# Designing a minibinder against a tail fiber protein

The target is a tail fiber protein, or possibly one domain of it: MGRSISSPTESRATVAVNSAHQAASGEILLLDTSAGSEFTVTLPLNPRPGDRLNFIDAAGTAGTTKVIVARNGQKIANIEDDLDIDIKNTSLELYYTGTSYGWSILSN

The starting minibinder is: GESLAELLRRLIREASEDASEFKSFEALQVFKKMKKEGEAPSPELLELFYEAVKNMPVGENVIDYIKKNQ

Backbone model:
Amino acid sequence: MGRSISSPTESRATVAVNSAHQAASGEILLLDTSAGSEFTVTLPLNPRPGDRLNFIDAAGTAGTTKVIVARNGQKIANIEDDLDIDIKNTSLELYYTGTSYGWSILSN
Amino acid sequence: GESLAELLRRLIREASEDASEFKSFEALQVFKKMKKEGEAPSPELLELFYEAVKNMPVGENVIDYIKKNQ
């Protein structure tokens, strides 16, 4: 009985999100605020260095109705604040670097 | 100790000097924090910020946001 080694194949869940959502490491989140209500995506509570999440304003409505990314105890861009996704057509990646600097924001 | 204005300026400079991707959303997060703390970037720093974002895929949207929230 052999152990599976996961590193040769990357598999990431693509998740459509139109209401409050608890993010899991690796998710690609397709955000849709077109129904007109803000919602919160909560980051993982105990992230590990190297964890990543991607956020895409798939409906193109974030500039009108934002998504709040709740930092859940970590920094985002070395700042102790939640991240608002409030720019139309935003596409970004959060990459966890450890507790000192928190989540880095990569890509645009 | 780096101030928020110093951090914003550094993010802009790093993109310029490295020919690296400008971290527009990190810079935007810094700008939002400055506003929450009642700090306005200097006009010179705002112009640097505008120059850095204008050629990005969402640059016009970011500029529109900044103008509405100054």

All structures and binding effects described here are computed, and none has been measured.

## The binder's second helix

The first step changes the binder's glutamate 26 to aspartate, leucine 28 to phenylalanine and lysine 36 to arginine. Together they are computed to be strongly unfavorable. In the starting design, Glu26 rests on the target's Ala77 and Ile105 and hydrogen-bonds to the Ile105 backbone, Leu28 meets target Ile87, and Lys36 forms a salt bridge with target Asp81. The variant has no reliable binding pose, and no one mutation can be singled out.

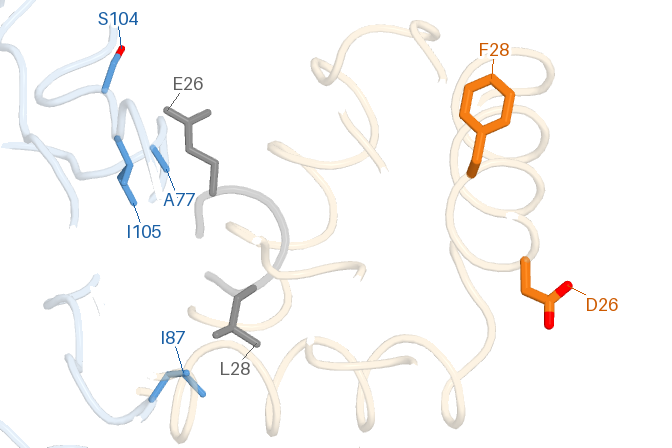
Glutamate 26 to aspartate and leucine 28 to phenylalanine, overlaid on the earlier pose near Ala77, Ile87 and Ile105, with old side chains gray, new ones orange and target residues blue. Each close-up shows one of several predicted models, with close polar atoms joined by dashes; the text goes by what most predictions agree on, which may be fewer bonds.

The next step combines glutamate 26 to aspartate, glutamine 29 to arginine and lysine 32 to tyrosine, and is computed to be very unfavorable. Gln29 normally hydrogen-bonds to the backbone of target Asp81 and Asp82, while Lys32 bonds to the Asp84 backbone and pairs with Asp86. The complex becomes uncertain, perhaps because these bonds depend on side chains of a particular reach.

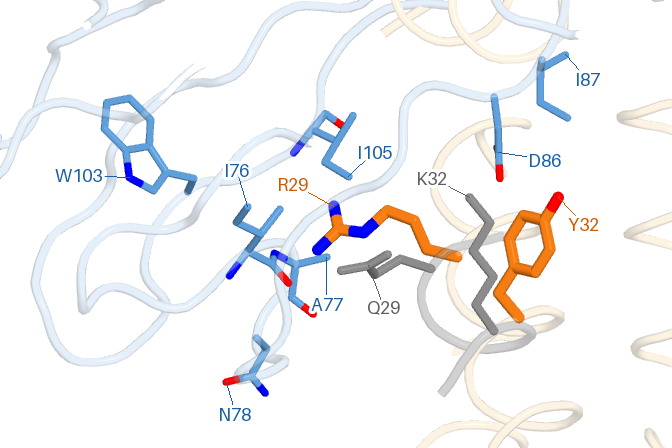
Glutamine 29 to arginine and lysine 32 to tyrosine, overlaid on the earlier pose near target Ala77, Asp86 and Ile105.

Changing phenylalanine 25 to leucine, glutamate 26 to tyrosine and glutamine 29 to serine is computed to be unfavorable. Phe25 lies against a largely hydrophobic target patch of Ile87, Thr90, Leu92 and Ile105. Shrinking it while replacing both polar residues may weaken packing and hydrogen bonding at once, though the pose is too doubtful to tell.

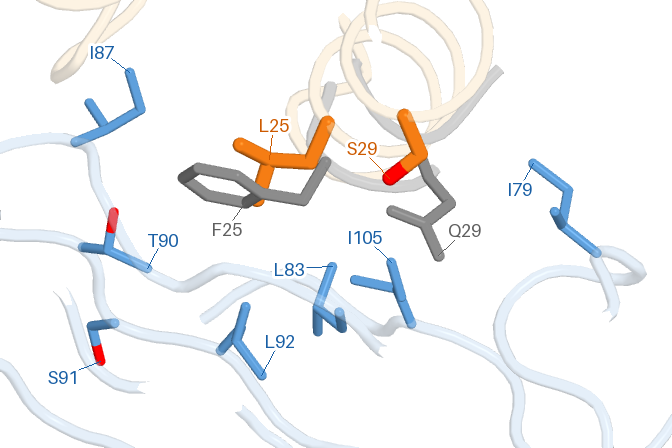
Phenylalanine 25 to leucine and glutamine 29 to serine, with target Leu83, Ile87, Leu92 and Ile105.

On its own, glutamate 26 to leucine is computed to be highly unfavorable. Leucine might seem to suit the target's Ala77 and Ile105, but its side chain cannot hydrogen-bond to the Ile105 backbone. No dependable pose emerges, suggesting that packing alone is insufficient here. The starting design remains the incumbent, the best so far.

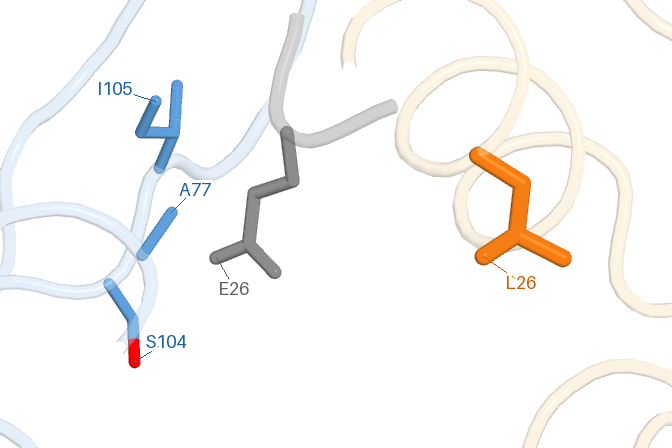
Glutamate 26 to leucine, overlaid on the earlier pose beside target Ala77, Ser104 and Ile105.

## Around the target's Ile79 and its aspartates

In the binder's first helix, leucine 7 to methionine is computed to be favorable. Leu7 has no consistent contact with the target, whereas Met7 reaches its Ile79. The longer, more flexible side chain probably helps cover this hydrophobic loop residue. Met7 joins the incumbent.

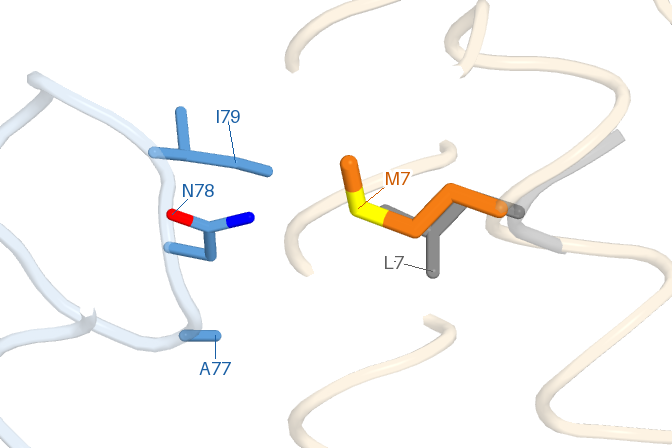
Leucine 7 to methionine, with target Ala77, Asn78 and Ile79.

Back on the second helix, glutamine 29 to leucine is computed to be sharply unfavorable. Glutamine both lies against target Ala77 and Leu83 and hydrogen-bonds to the nearby backbone. Leucine can offer only packing, which may be why this variant finds no convincing placement.

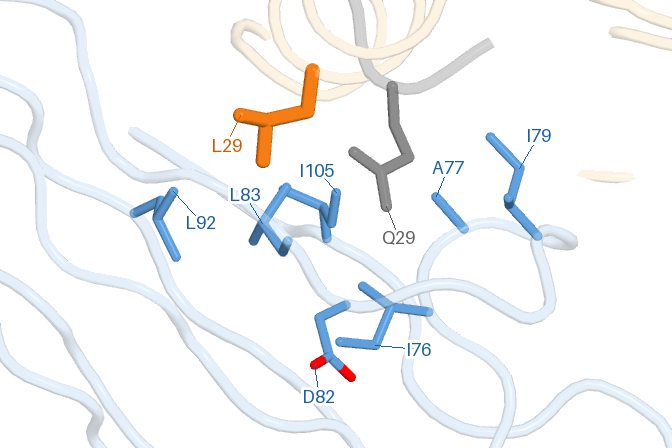
Glutamine 29 to leucine, with target Ala77, Ile79, Asp82 and Leu83.

The step from lysine 32 to tyrosine is also computed to be strongly unfavorable. An uncharged ring cannot keep the salt bridge to target Asp86 and is unlikely to reproduce the bond to the Asp84 backbone. The binding mode is left unresolved.

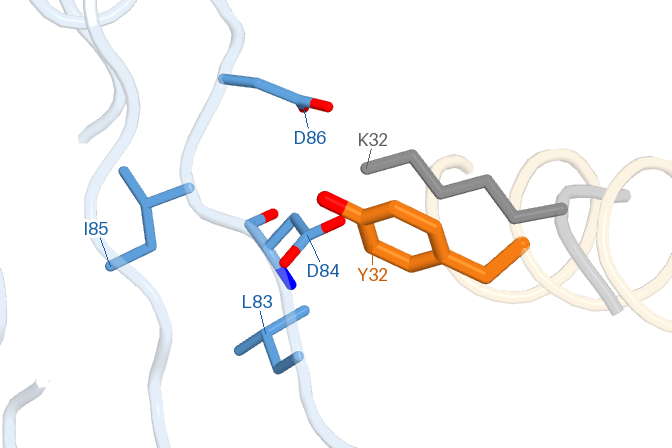
Lysine 32 to tyrosine, overlaid on the earlier pose near target Asp84 and Asp86.

## The start of the second helix and its neighbors

Serine 24 to proline is computed to be highly favorable. Ser24 only grazes target Ser107, while Pro24 sits against it. Nearby, the binder's Glu26 gains packing on target Tyr101 and hydrogen bonds to Tyr101 and Ser104. Proline restricts the backbone and often suits the first turn of a helix, so it may hold Glu26 in a better position. The incumbent now carries Met7 and Pro24.

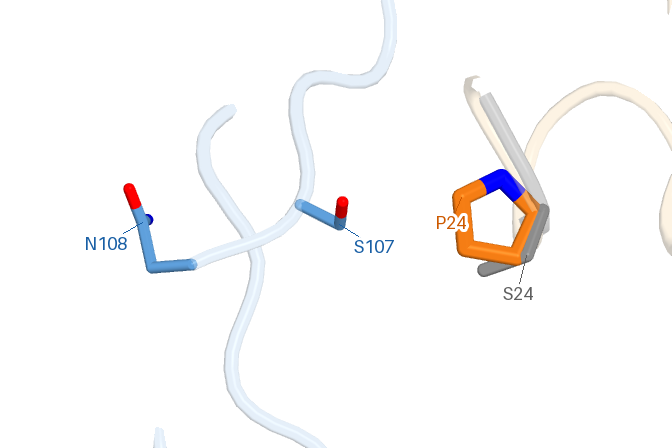
Serine 24 to proline, with target Ser107 and Asn108.

In the preceding loop, phenylalanine 22 to leucine is computed to be very unfavorable. Phe22 hardly reaches target Ser107, so its contacts do not explain why the variant lacks a credible pose. The ring may support the binder's own fold.

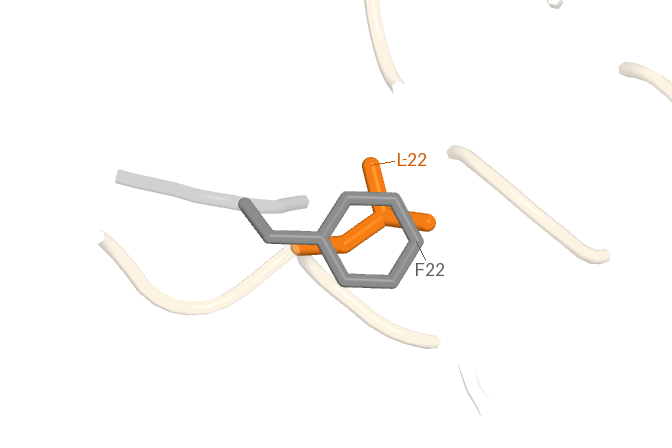
Phenylalanine 22 to leucine, overlaid on the earlier pose, with no target residue close enough to draw.

Next come phenylalanine 25 to methionine, lysine 32 to histidine and lysine 33 to asparagine, a combination computed to be strongly unfavorable. It replaces the ring lying on target Ile87, Thr90, Leu92 and Ser107, the partner of target Asp86, and the long chain resting on target Ile79. With the pose uncertain, their separate effects cannot be read.

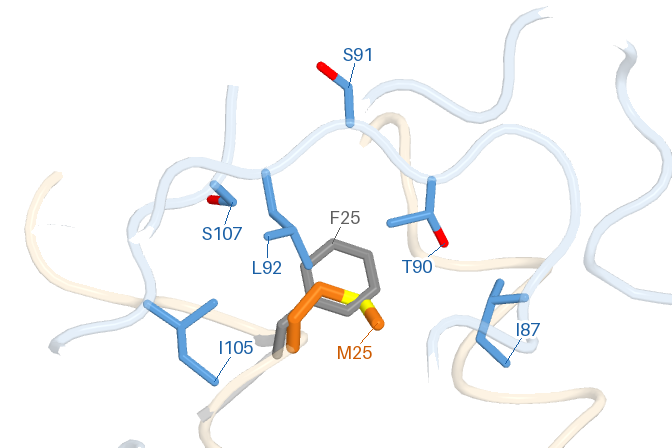
Phenylalanine 25 to methionine, overlaid on the earlier pose among target Ile87, Thr90, Leu92 and Ser107.

Phenylalanine 22 to isoleucine, glutamine 29 to histidine and lysine 33 to valine are together computed to be highly unfavorable. No trustworthy complex results. Histidine may miss Gln29's bond to the target's Asp82 backbone, and valine may fall short of Ile79, but replacing Phe22 could be damaging enough by itself.

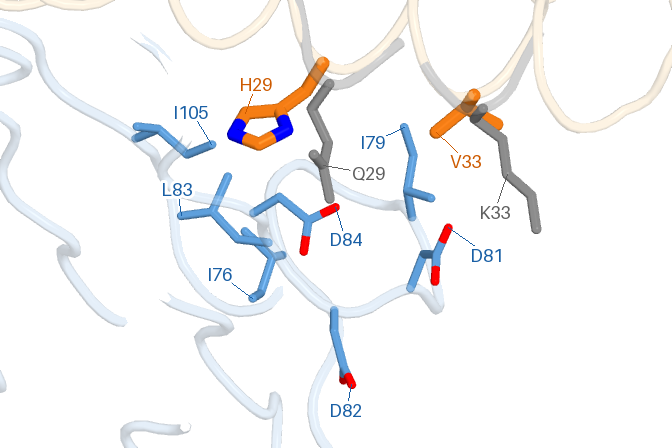
Glutamine 29 to histidine and lysine 33 to valine, overlaid on the earlier pose near target Ile79, Asp82 and Leu83.

Proline 24 to tyrosine is computed to be unfavorable by a wide margin. Tyrosine still meets target Ser107, but its neighbors shift. The binder's Phe25 trades Ser107 for Leu83, Glu26 stops packing against Tyr101, and Val30 leaves Ile79. This suggests that proline matters more for seating the helix than for touching Ser107.

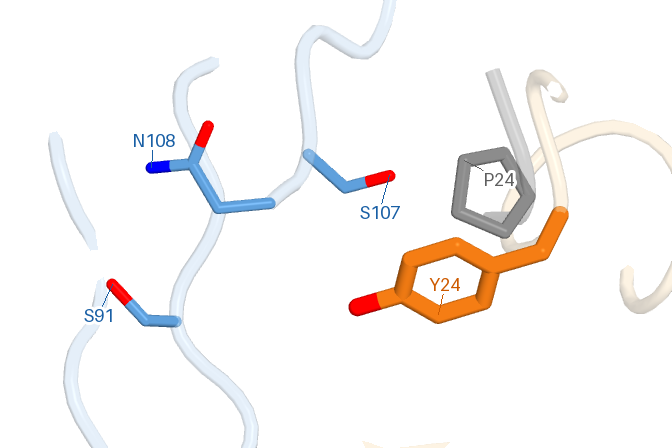
Proline 24 to tyrosine, with target Ser91, Ser107 and Asn108.

Glutamate 26 to aspartate, now tried alone, is computed to be strongly unfavorable. The charge is unchanged, yet the pose becomes unreliable. Aspartate is one carbon shorter and probably cannot span the hydrogen bonds to target Tyr101, Ser104 and the Ile105 backbone.

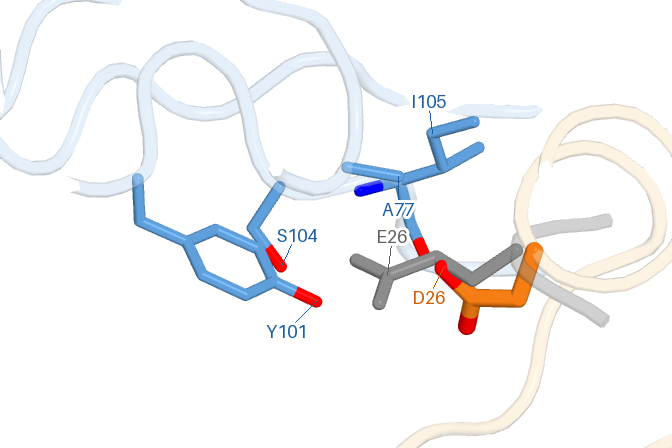
Glutamate 26 to aspartate, overlaid on the earlier pose near target Tyr101, Ser104 and Ile105.

## The target's loops from Ile79 to Thr90

This step changes glutamate 17 to lysine, phenylalanine 25 to methionine and valine 58 to asparagine, and is computed to be favorable. Position 17 makes no lasting target contact either way. Met25 settles on target Ile105 in place of phenylalanine's broader patch, and the binder's Pro24 and Leu28 stop packing on Ser107 and Ile87. Asn58 keeps valine's contact with target Asn89 and adds a hydrogen bond to the Lys88 backbone. That bond may help, but no mutation is isolated here. All three enter the incumbent.

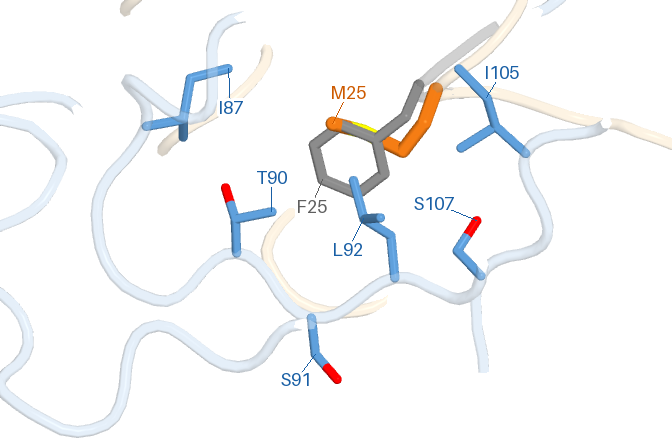
Phenylalanine 25 to methionine, with target Ile87, Leu92 and Ile105.

Lysine 33 to aspartate is computed to be very unfavorable. Lysine's long carbon chain lies on target Ile79. Aspartate is short and brings negative charge toward the target's Glu80 and Asp81, so lost packing and repulsion could both explain the absence of a well-defined pose.

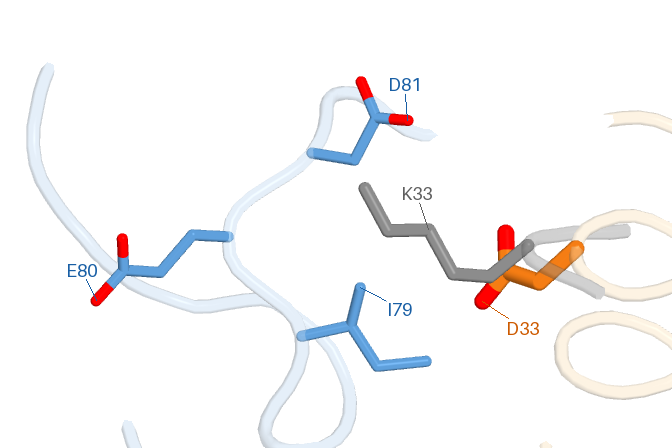
Lysine 33 to aspartate, with target Ile79, Glu80 and Asp81.

For asparagine 58 to glutamate, the effect is computed to be unfavorable. Contact with target Asn89 survives, but the bond to the Lys88 backbone disappears. Asparagine's amide can donate a hydrogen bond, which neither charged glutamate nor the original valine side chain can do, and that probably accounts for the loss.

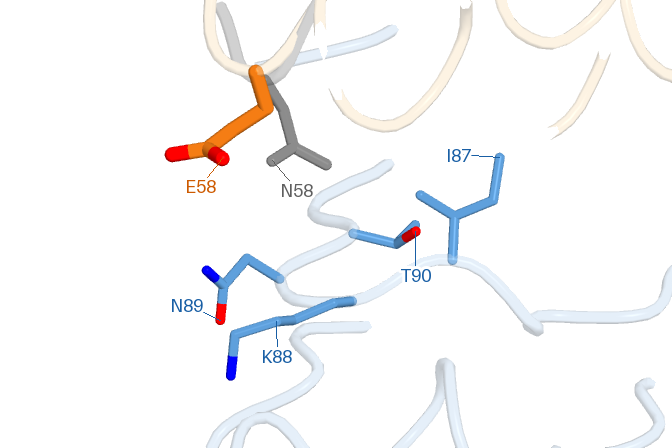
Asparagine 58 to glutamate, with target Lys88 and Asn89.

In the binder's fourth helix, valine 62 to isoleucine is computed to be about neutral. Both side chains merely brush target Ile87. A new contact between the binder's Lys23 and target Leu106 brings no clear benefit, and the incumbent keeps valine.

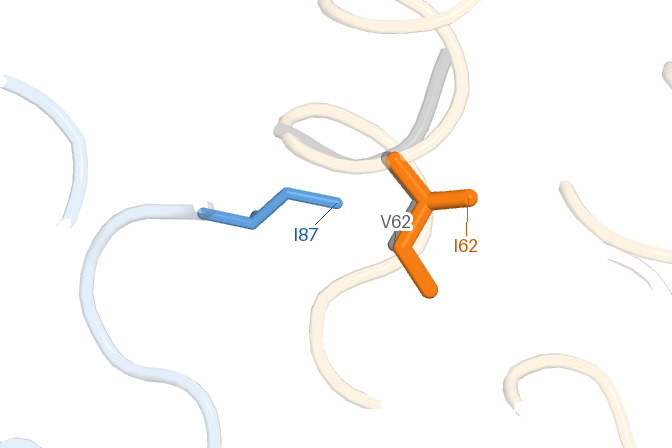
Valine 62 to isoleucine, with target Ile87.

Proline 24 to serine, lysine 33 to glutamine and valine 62 to tryptophan are jointly computed to be strongly unfavorable. Trp62 and Leu28 now press on target Ile87, and the binder's Asn61 packs against Lys88. However, Gln33 leaves Ile79 and only skims Asp81, Ser24 has no stable target contact, and Glu26 loses Tyr101 and Ser104. That last loss reverses what proline brought earlier, although the other mutations may contribute to the outcome.

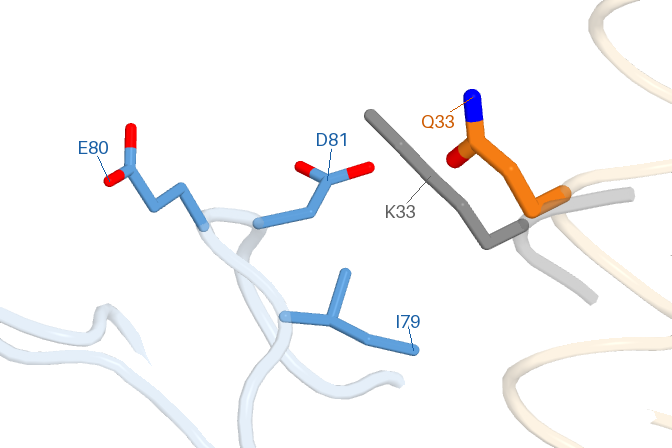
Lysine 33 to glutamine, with target Ile79, Glu80 and Asp81.

## What this target wants from a binder

The best design carries Met7, Lys17, Pro24, Met25 and Asn58. It is predicted to bind far better than the starting design, and its interface is modelled with confidence.

Its sequence is: GESLAEMLRRLIREASKDASEFKPMEALQVFKKMKKEGEAPSPELLELFYEAVKNMPNGENVIDYIKKNQ

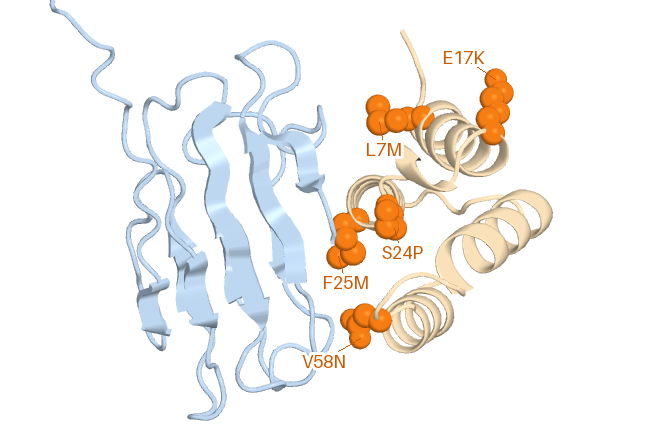
The final complex, with the target pale blue, the binder pale orange and side chains that differ from the start as orange spheres.

The predictions favor a second helix whose long polar side chains bond to the target's backbone. Position 26 wants glutamate, reaching target Tyr101, Ser104 and Ile105. Position 29 wants glutamine for the Asp82 backbone, and position 32 wants lysine for Asp84 and Asp86. The binder's Lys33 and Val30 cover target Ile79, while Lys36 pairs with Asp81. A hydrophobic residue at 25, either phenylalanine or methionine, meets the target's nonpolar patch.

Proline at 24 and phenylalanine at 22 are favored, probably for shaping the binder, as both end with little target contact. Methionine is preferred at 7, though its contact with Ile79 is not evident in the final model. At the target's Asp86 to Asn89 loop, the binder's Asn58 and Asn61 bond to the Lys88 backbone, and Tyr65 engages Asp86 and Ile87.

The predictions argue against shortening Glu26, putting leucine at 26 or 29, removing the charge at 32, or placing an acid at 33 or 58. Extra bulk at 62 shows no benefit in the variants tried.